Client: The target is a response regulator from Pedobacter glucosidilyticus.

Its sequence: MSKENISNAIWIVEDDPDDRLMLKEAFKEFNYIKPLVFFEDGEKIIEILKKKRHKPRPNLILLDLNMPKINGRQVLAFIKEHEKTKNIPVVIFTTSRSEQEKTDSLKMGASDFITKPYKFNEMLKIAGDLIKSYG

The starting minibinder: SESEEEVKEILLKNIAAILKEFLGISEEQAEAIIEAFSKMSVSEVWYAYNDLYQLYIYKYLDD

Structure prediction before any mutation:
Amino acid sequence: MSKENISNAIWIVEDDPDDRLMLKEAFKEFNYIKPLVFFEDGEKIIEILKKKRHKPRPNLILLDLNMPKINGRQVLAFIKEHEKTKNIPVVIFTTSRSEQEKTDSLKMGASDFITKPYKFNEMLKIAGDLIKSYG
Amino acid sequence: SESEEEVKEILLKNIAAILKEFLGISEEQAEAIIEAFSKMSVSEVWYAYNDLYQLYIYKYLDD
Repeated sequence: MSKENISNAIWIVEDDPDDRLMLKEAFKEFNYIKPLVFFEDGEKIIEILKKKRHKPRPNLILLDLNMPKINGRQVLAFIKEHEKTKNIPVVIFTTSRSEQEKTDSLKMGASDFITKPYKFNEMLKIAGDLIKSYG
Repeated sequence: SESEEEVKEILLKNIAAILKEFLGISEEQAEAIIEAFSKMSVSEVWYAYNDLYQLYIYKYLDD
């Protein structure tokens, strides 16, 4: 398998360990064979995206807006302002139901805005839809 | 969908690629690691695969 086939990962930026686990378990139910990469904060994903040597890029970044230190809006802005990353699809995945946050995120270049579910079966549906759209 | 055996074989192939092409593990070491993983369940291999890929990406922080 070529390096490009292994590079087709979903990157997930999520500080809450319970939400990371729920997402990971949802993708596990599909036996999703492409990699998942978790970032616990916005600093780490930005640091990796800034590296100059050629590196794998994801097919999708799933991004929580509500994080300490560097919030998700700052991460989204960074991704969409830089030539090498602006074409990576970013889907916002957050607890907010704010129409303003949704409108702002889409204006900044997010591909979609999804409010986090409380139930695992709803998380399964979201994971399946993400795999279909970006996998 | 694919059988658990088919999924496991794909995951093992992907693990081997990560070990050799991205982490610089020798062919002999990679084969030994894959042999050990082949004795695990598909679920265990799935988690190992994702953990290994996480490590690979995070190595870029060591720059």

Consultant: All the structures and binding effects here are computed rather than measured.

Client: The first trial makes L11Y and Y49F in the binder. L11, in helix 1, rests against target I33, and Y49, in helix 3, against target P35. What happens?

Consultant: The pair is predicted to improve binding and becomes the running best. Y11 keeps target I33 and hydrogen-bonds to the backbone of N31 and Y32, while F49 spreads over I33, K34 and P35. Both probably suit this loop's mix of exposed backbone and nonpolar surface, though neither is tested alone.

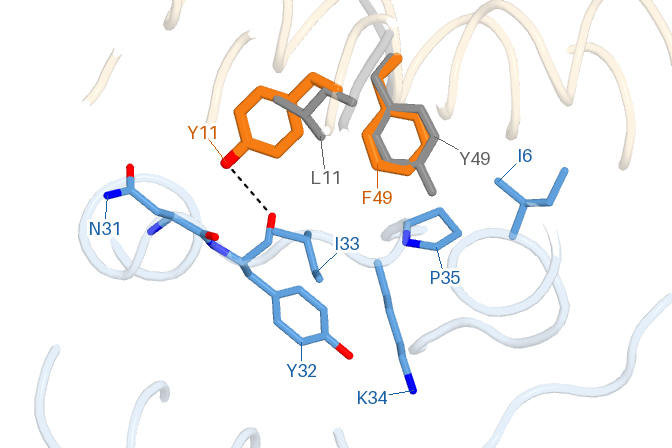
L11Y and Y49F beside target N31 to P35, with old side chains gray, new ones orange and target residues blue. Throughout, dashed lines are the polar contacts of just the one model drawn; the text goes by what most predictions agree on, which may be fewer bonds.

Client: What about Y47D and N50Q, in helix 3? Y47 hydrogen-bonds to target E25 and touches K28; N50 bonds to the target's L36 backbone.

Consultant: This design is predicted to bind more tightly, so both substitutions carry forward. D47 forms a salt bridge with target K28, and the longer Q50 bonds to the backbone of both K34 and L36. Binder D51 also regains a salt bridge with target K24. Charge pairing and extra reach may both contribute.

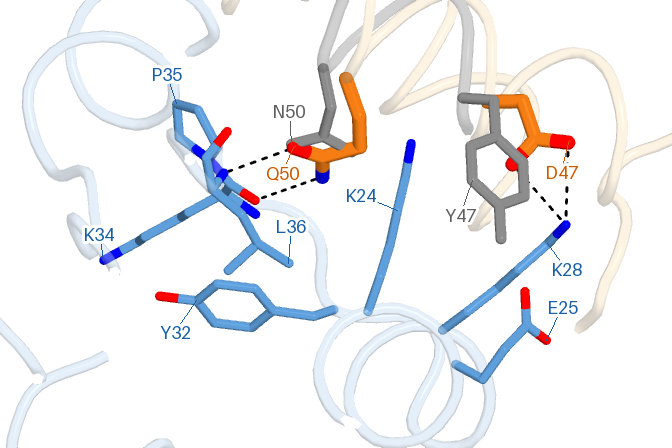
Y47D and N50Q with target K24, E25, K28, K34 and L36.

Client: And N14Y with Y58K? N14 hydrogen-bonds to target N5 and the I33 backbone. Y58 bonds to the target's F38 backbone and lies against F39 and K44.

Consultant: That is a much poorer predicted binder. Y14 touches target M1, N5 and I6 without those hydrogen bonds, and K58 finds no lasting partner. The lost bonds at 14 could be responsible, as could a positive charge near target K44.

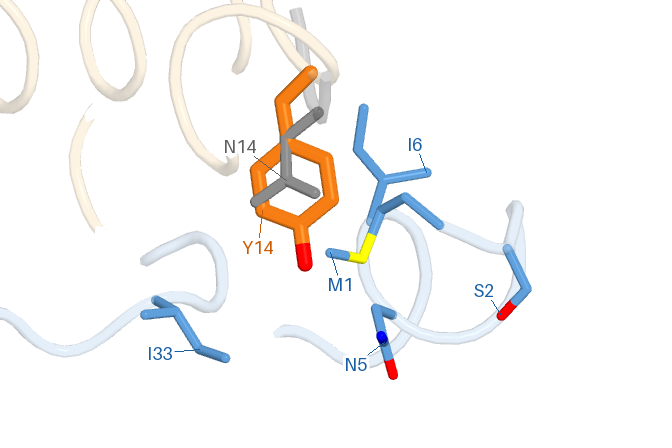
N14Y with target M1, N5, I6 and I33.

Client: Next come V7T and Q54W. V7 touches target N31, while Q54 lies along target V37 and F38, bonding to the latter's backbone.

Consultant: Together they are predicted to impair binding severely. T7 keeps its contact, but W54 only grazes target F38. The likelier cause is a bulky ring replacing an amide that pairs with the strand's backbone.

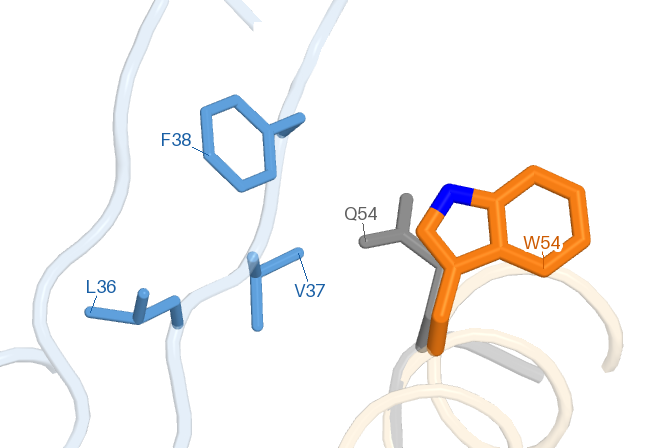
Q54W with target L36, V37 and F38.

Client: How do K13E and A16R fare? K13 just brushes target S2, and A16 has no consistent contact.

Consultant: Predicted binding is essentially unchanged, and the running best stays. The new side chains engage the target no more than the old, which probably explains why their charges matter little.

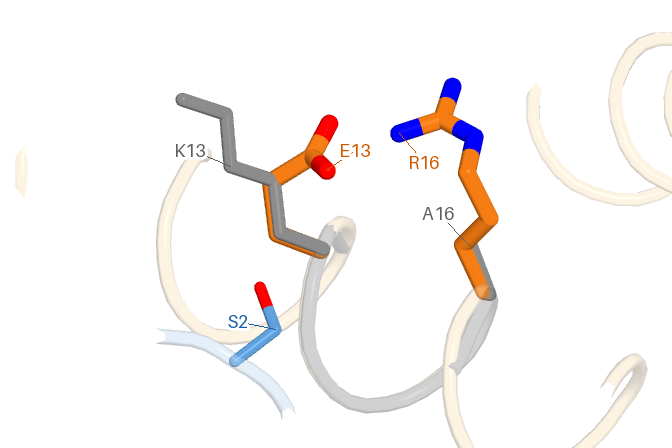
K13E and A16R near target S2.

Client: Take I18T and W46F. I18 leans on target I6. W46 contacts target K24, F27, K28 and L36 and bonds to the Y32 backbone.

Consultant: The design is predicted to bind about as tightly. T18 hardly reaches target I6, and F46 retains only K24 and K28. A new salt bridge from binder D47 to target K24 may compensate.

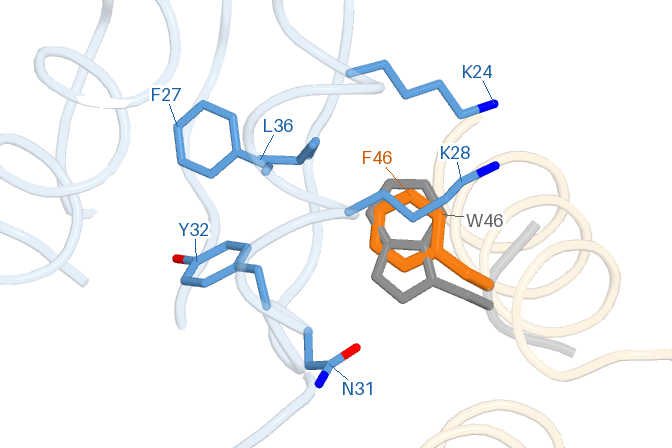
W46F with target K24, F27, K28, Y32 and L36.

Client: What of K13R and F49S? K13 skims target S2, and F49 covers target I33, K34 and P35.

Consultant: Here the prediction is weaker binding. Neither new residue holds a contact, and the binder sits differently, with N14 and I18 leaving target I6. Since position 13 tolerates glutamate, the missing ring at 49 is the stronger suspect.

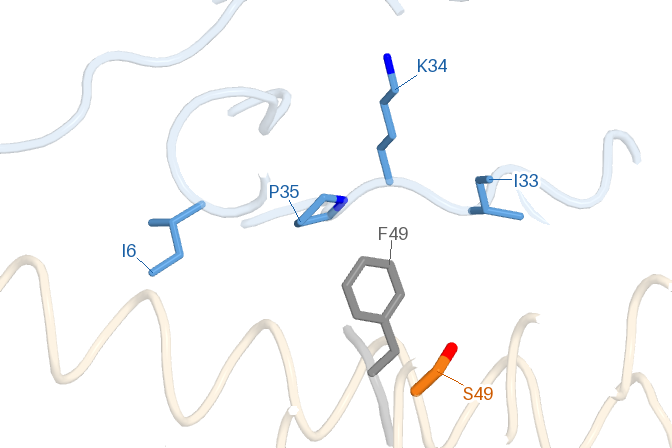
F49S with target I33, K34 and P35.

Client: Then Y53M and Y56F? Y53 bonds to the target's I6 backbone and nestles among I6, A9, P35 and V37. Y56 touches target P56.

Consultant: They give a poorer predicted binder. M53 reaches only target M1 and P35, F56 loses its contact, and the binder moves on the target. Methionine probably cannot replace a tyrosine that both fills a hydrophobic patch and hydrogen-bonds, though Y56F may contribute.

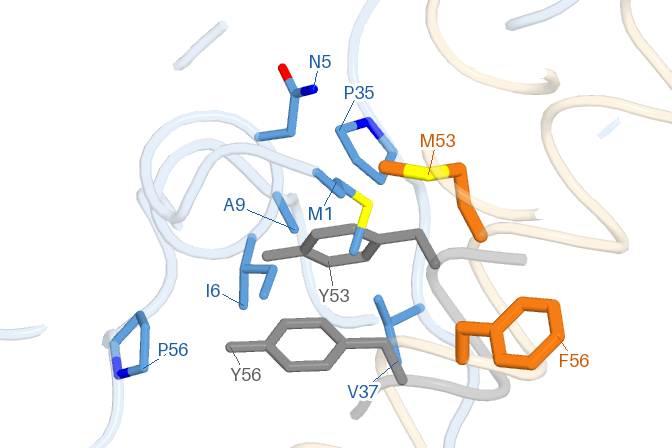
Y53M and Y56F with target I6, A9, P35, V37 and P56.

Client: Suppose W46F accompanies Y60L. W46 spans target K24, F27, K28, Y32 and L36; Y60 lies along the target's R53 to P56 loop, bonding to the H54 backbone.

Consultant: No real change in binding is predicted. F46 again keeps only target K24 and K28, and L60 turns to target I48. Both original rings seem replaceable despite their extensive contacts.

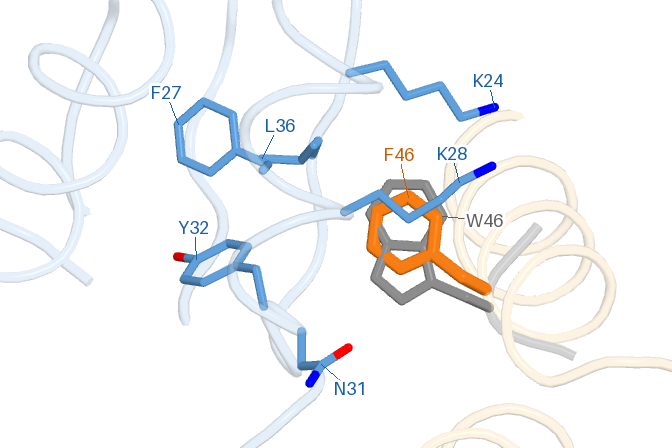
W46F with target K24, F27, K28 and L36.

Client: And V7I with F22Y? V7 meets target N31, and F22 meets target I6.

Consultant: Predicted binding holds level. I7 preserves its contact, while Y22 adds a bond to the target's I6 backbone and touches P56. These additions bring no evident gain.

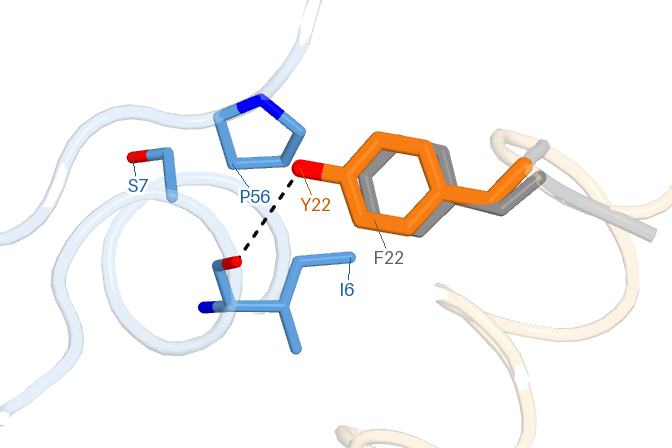
F22Y with target I6, S7 and P56.

Client: How about A17P and Y58F? A17, in helix 1, lightly touches target S2 and I6. Y58 contacts target F39, K44 and the F38 backbone.

Consultant: This pair is predicted to bind far more weakly. F58 loses the hydrogen bond but lies against target V37, F39 and K44, while P17 grazes M1. Proline probably distorts helix 1, since binder I10 and N14 both let go of target I33.

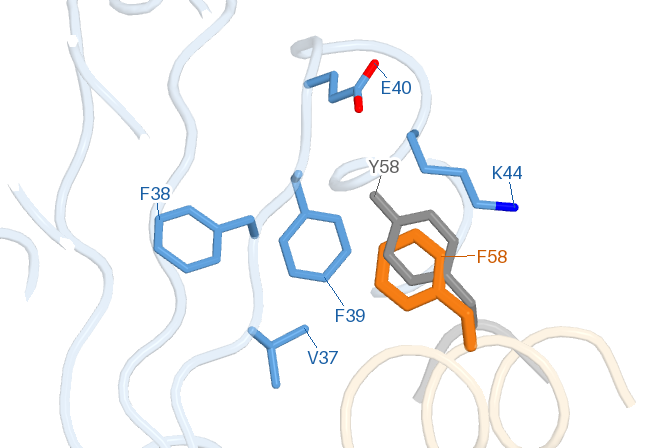
Y58F with target V37, F38, F39 and K44.

Client: What do Y58E and D63Q do? Y58 has those same partners, and D63, at the binder's tail, forms a salt bridge with target R53.

Consultant: The result is a comparable predicted binder. E58 has no stable contact, and Q63 hydrogen-bonds to target R53. Y58 therefore looks dispensable, which points toward N14Y and A17P in the earlier losses, although lysine at 58 could still be harmful.

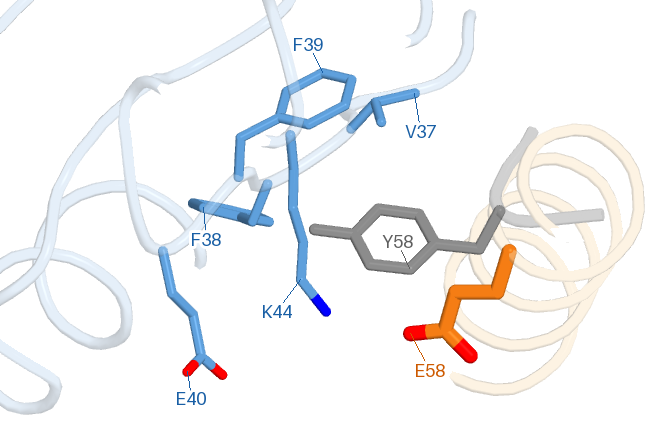
Y58E with target F38, F39, E40 and K44.

Client: Consider E21V and F22W. E21 scarcely meets target K3, and F22 rests on target I6.

Consultant: They leave predicted binding about where it is. V21 brushes target I6, while W22 loses touch with the target, suggesting this end of helix 1 contributes little directly.

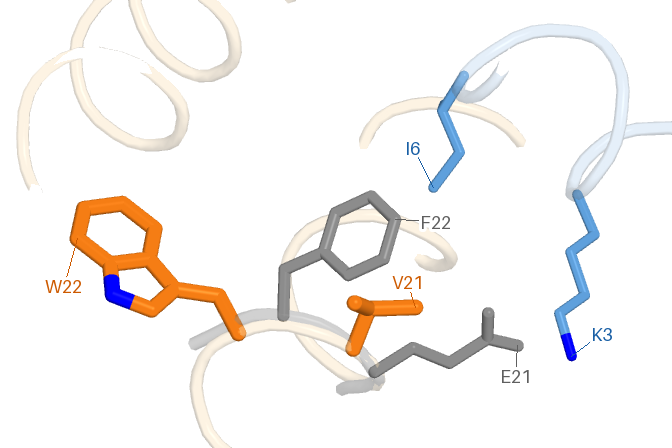
E21V and F22W with target K3 and I6.

Client: And I10V with A17G? I10 presses against target I33, and A17 sits lightly by target S2 and I6.

Consultant: These are predicted to impair binding greatly. V10 hardly reaches target I33, G17 grazes M1, and binder N14 loses target I6 and I33. Glycine, like proline, favors helices less than alanine does, so helix 1 may be unsettled, but the shorter side chain at 10 could also matter.

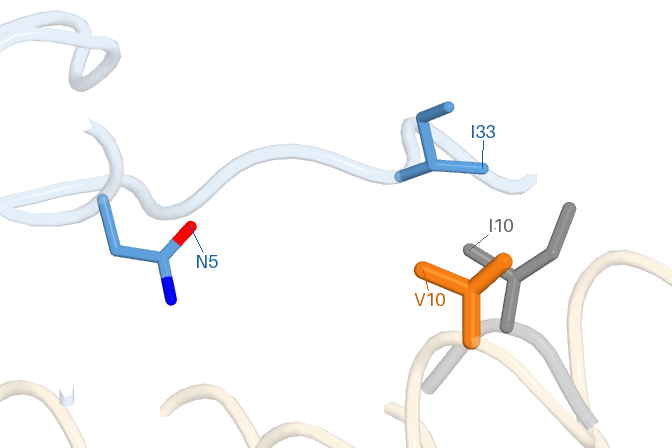
I10V with target N5 and I33.

Client: What about Y58V and Y60N? Y58 adjoins target F38, F39 and K44, and Y60 follows target R53 to P56.

Consultant: Binding is predicted to stay much the same. V58 retains target F39 and K44, and N60 hydrogen-bonds to target K51. This region apparently accepts alternative contacts.

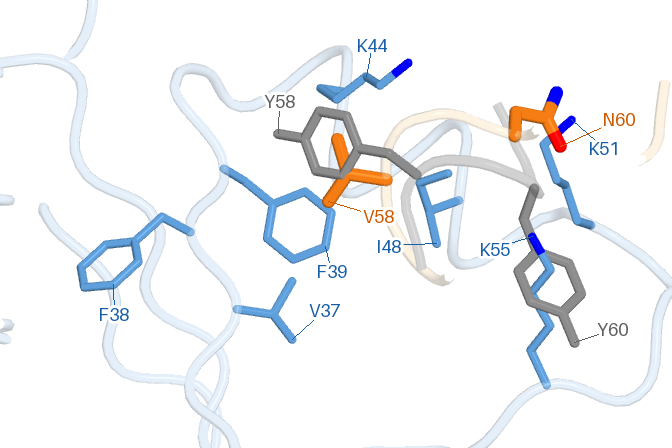
Y58V and Y60N with target F39, K44, K51 and K55.

Client: And I18E with F49V? I18 touches target I6, while F49 lies across target I33, K34 and P35.

Consultant: The design is predicted to bind more weakly. V49 makes no lasting contact, E18 drifts toward target I33 and K34, and the binder settles in a different position. As with serine, a small residue at 49 probably leaves the loop uncovered, though the charge at 18 may add to the cost.

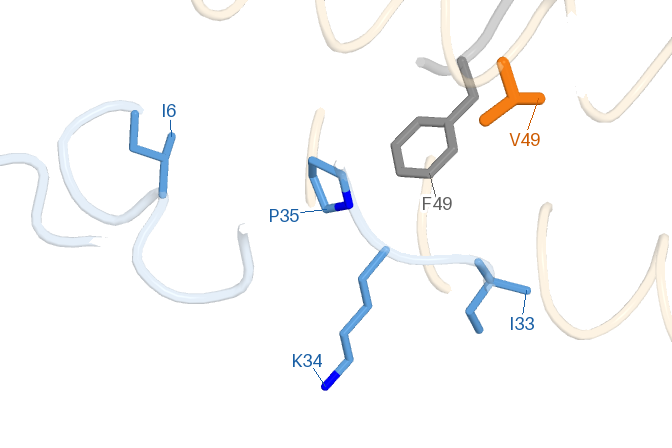
F49V with target I33, K34 and P35.

Client: Which design is best overall?

Consultant: The one from the second trial, carrying L11Y, Y47D, Y49F and N50Q. It is a far better predicted binder than the start, with a confidently modelled interface.

Its sequence: SESEEEVKEIYLKNIAAILKEFLGISEEQAEAIIEAFSKMSVSEVWDAFQDLYQLYIYKYLDD

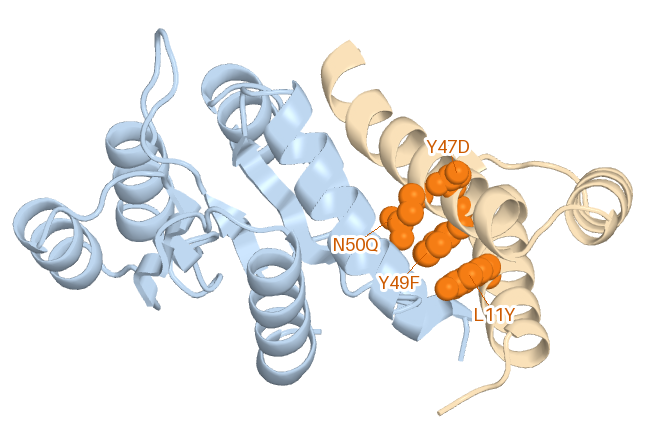
The final complex, with the target pale blue, the binder pale orange and side chains that differ from the start as orange spheres.

Client: So what does this target want from a binder?

Consultant: The predictions favor covering the target's N31 to P35 loop with aromatic binder residues, Y11 and F49, supported by I10. They favor side chains that hydrogen-bond to exposed target backbone: N14 to I33, Q50 to K34 and L36, Q54 to F38, and Y53 to I6, its ring filling the neighboring hydrophobic patch. Acidic binder residues at 47 and 51 complement target K28 and K24.

Binder positions 13, 16, 21, 22, 46, 58, 60 and 63 tolerate at least some change. Avoid small residues at 49, bulky rings at 14 or 54, methionine at 53, and proline or glycine at 17. Because the substitutions come in pairs, each single-position preference remains an inference.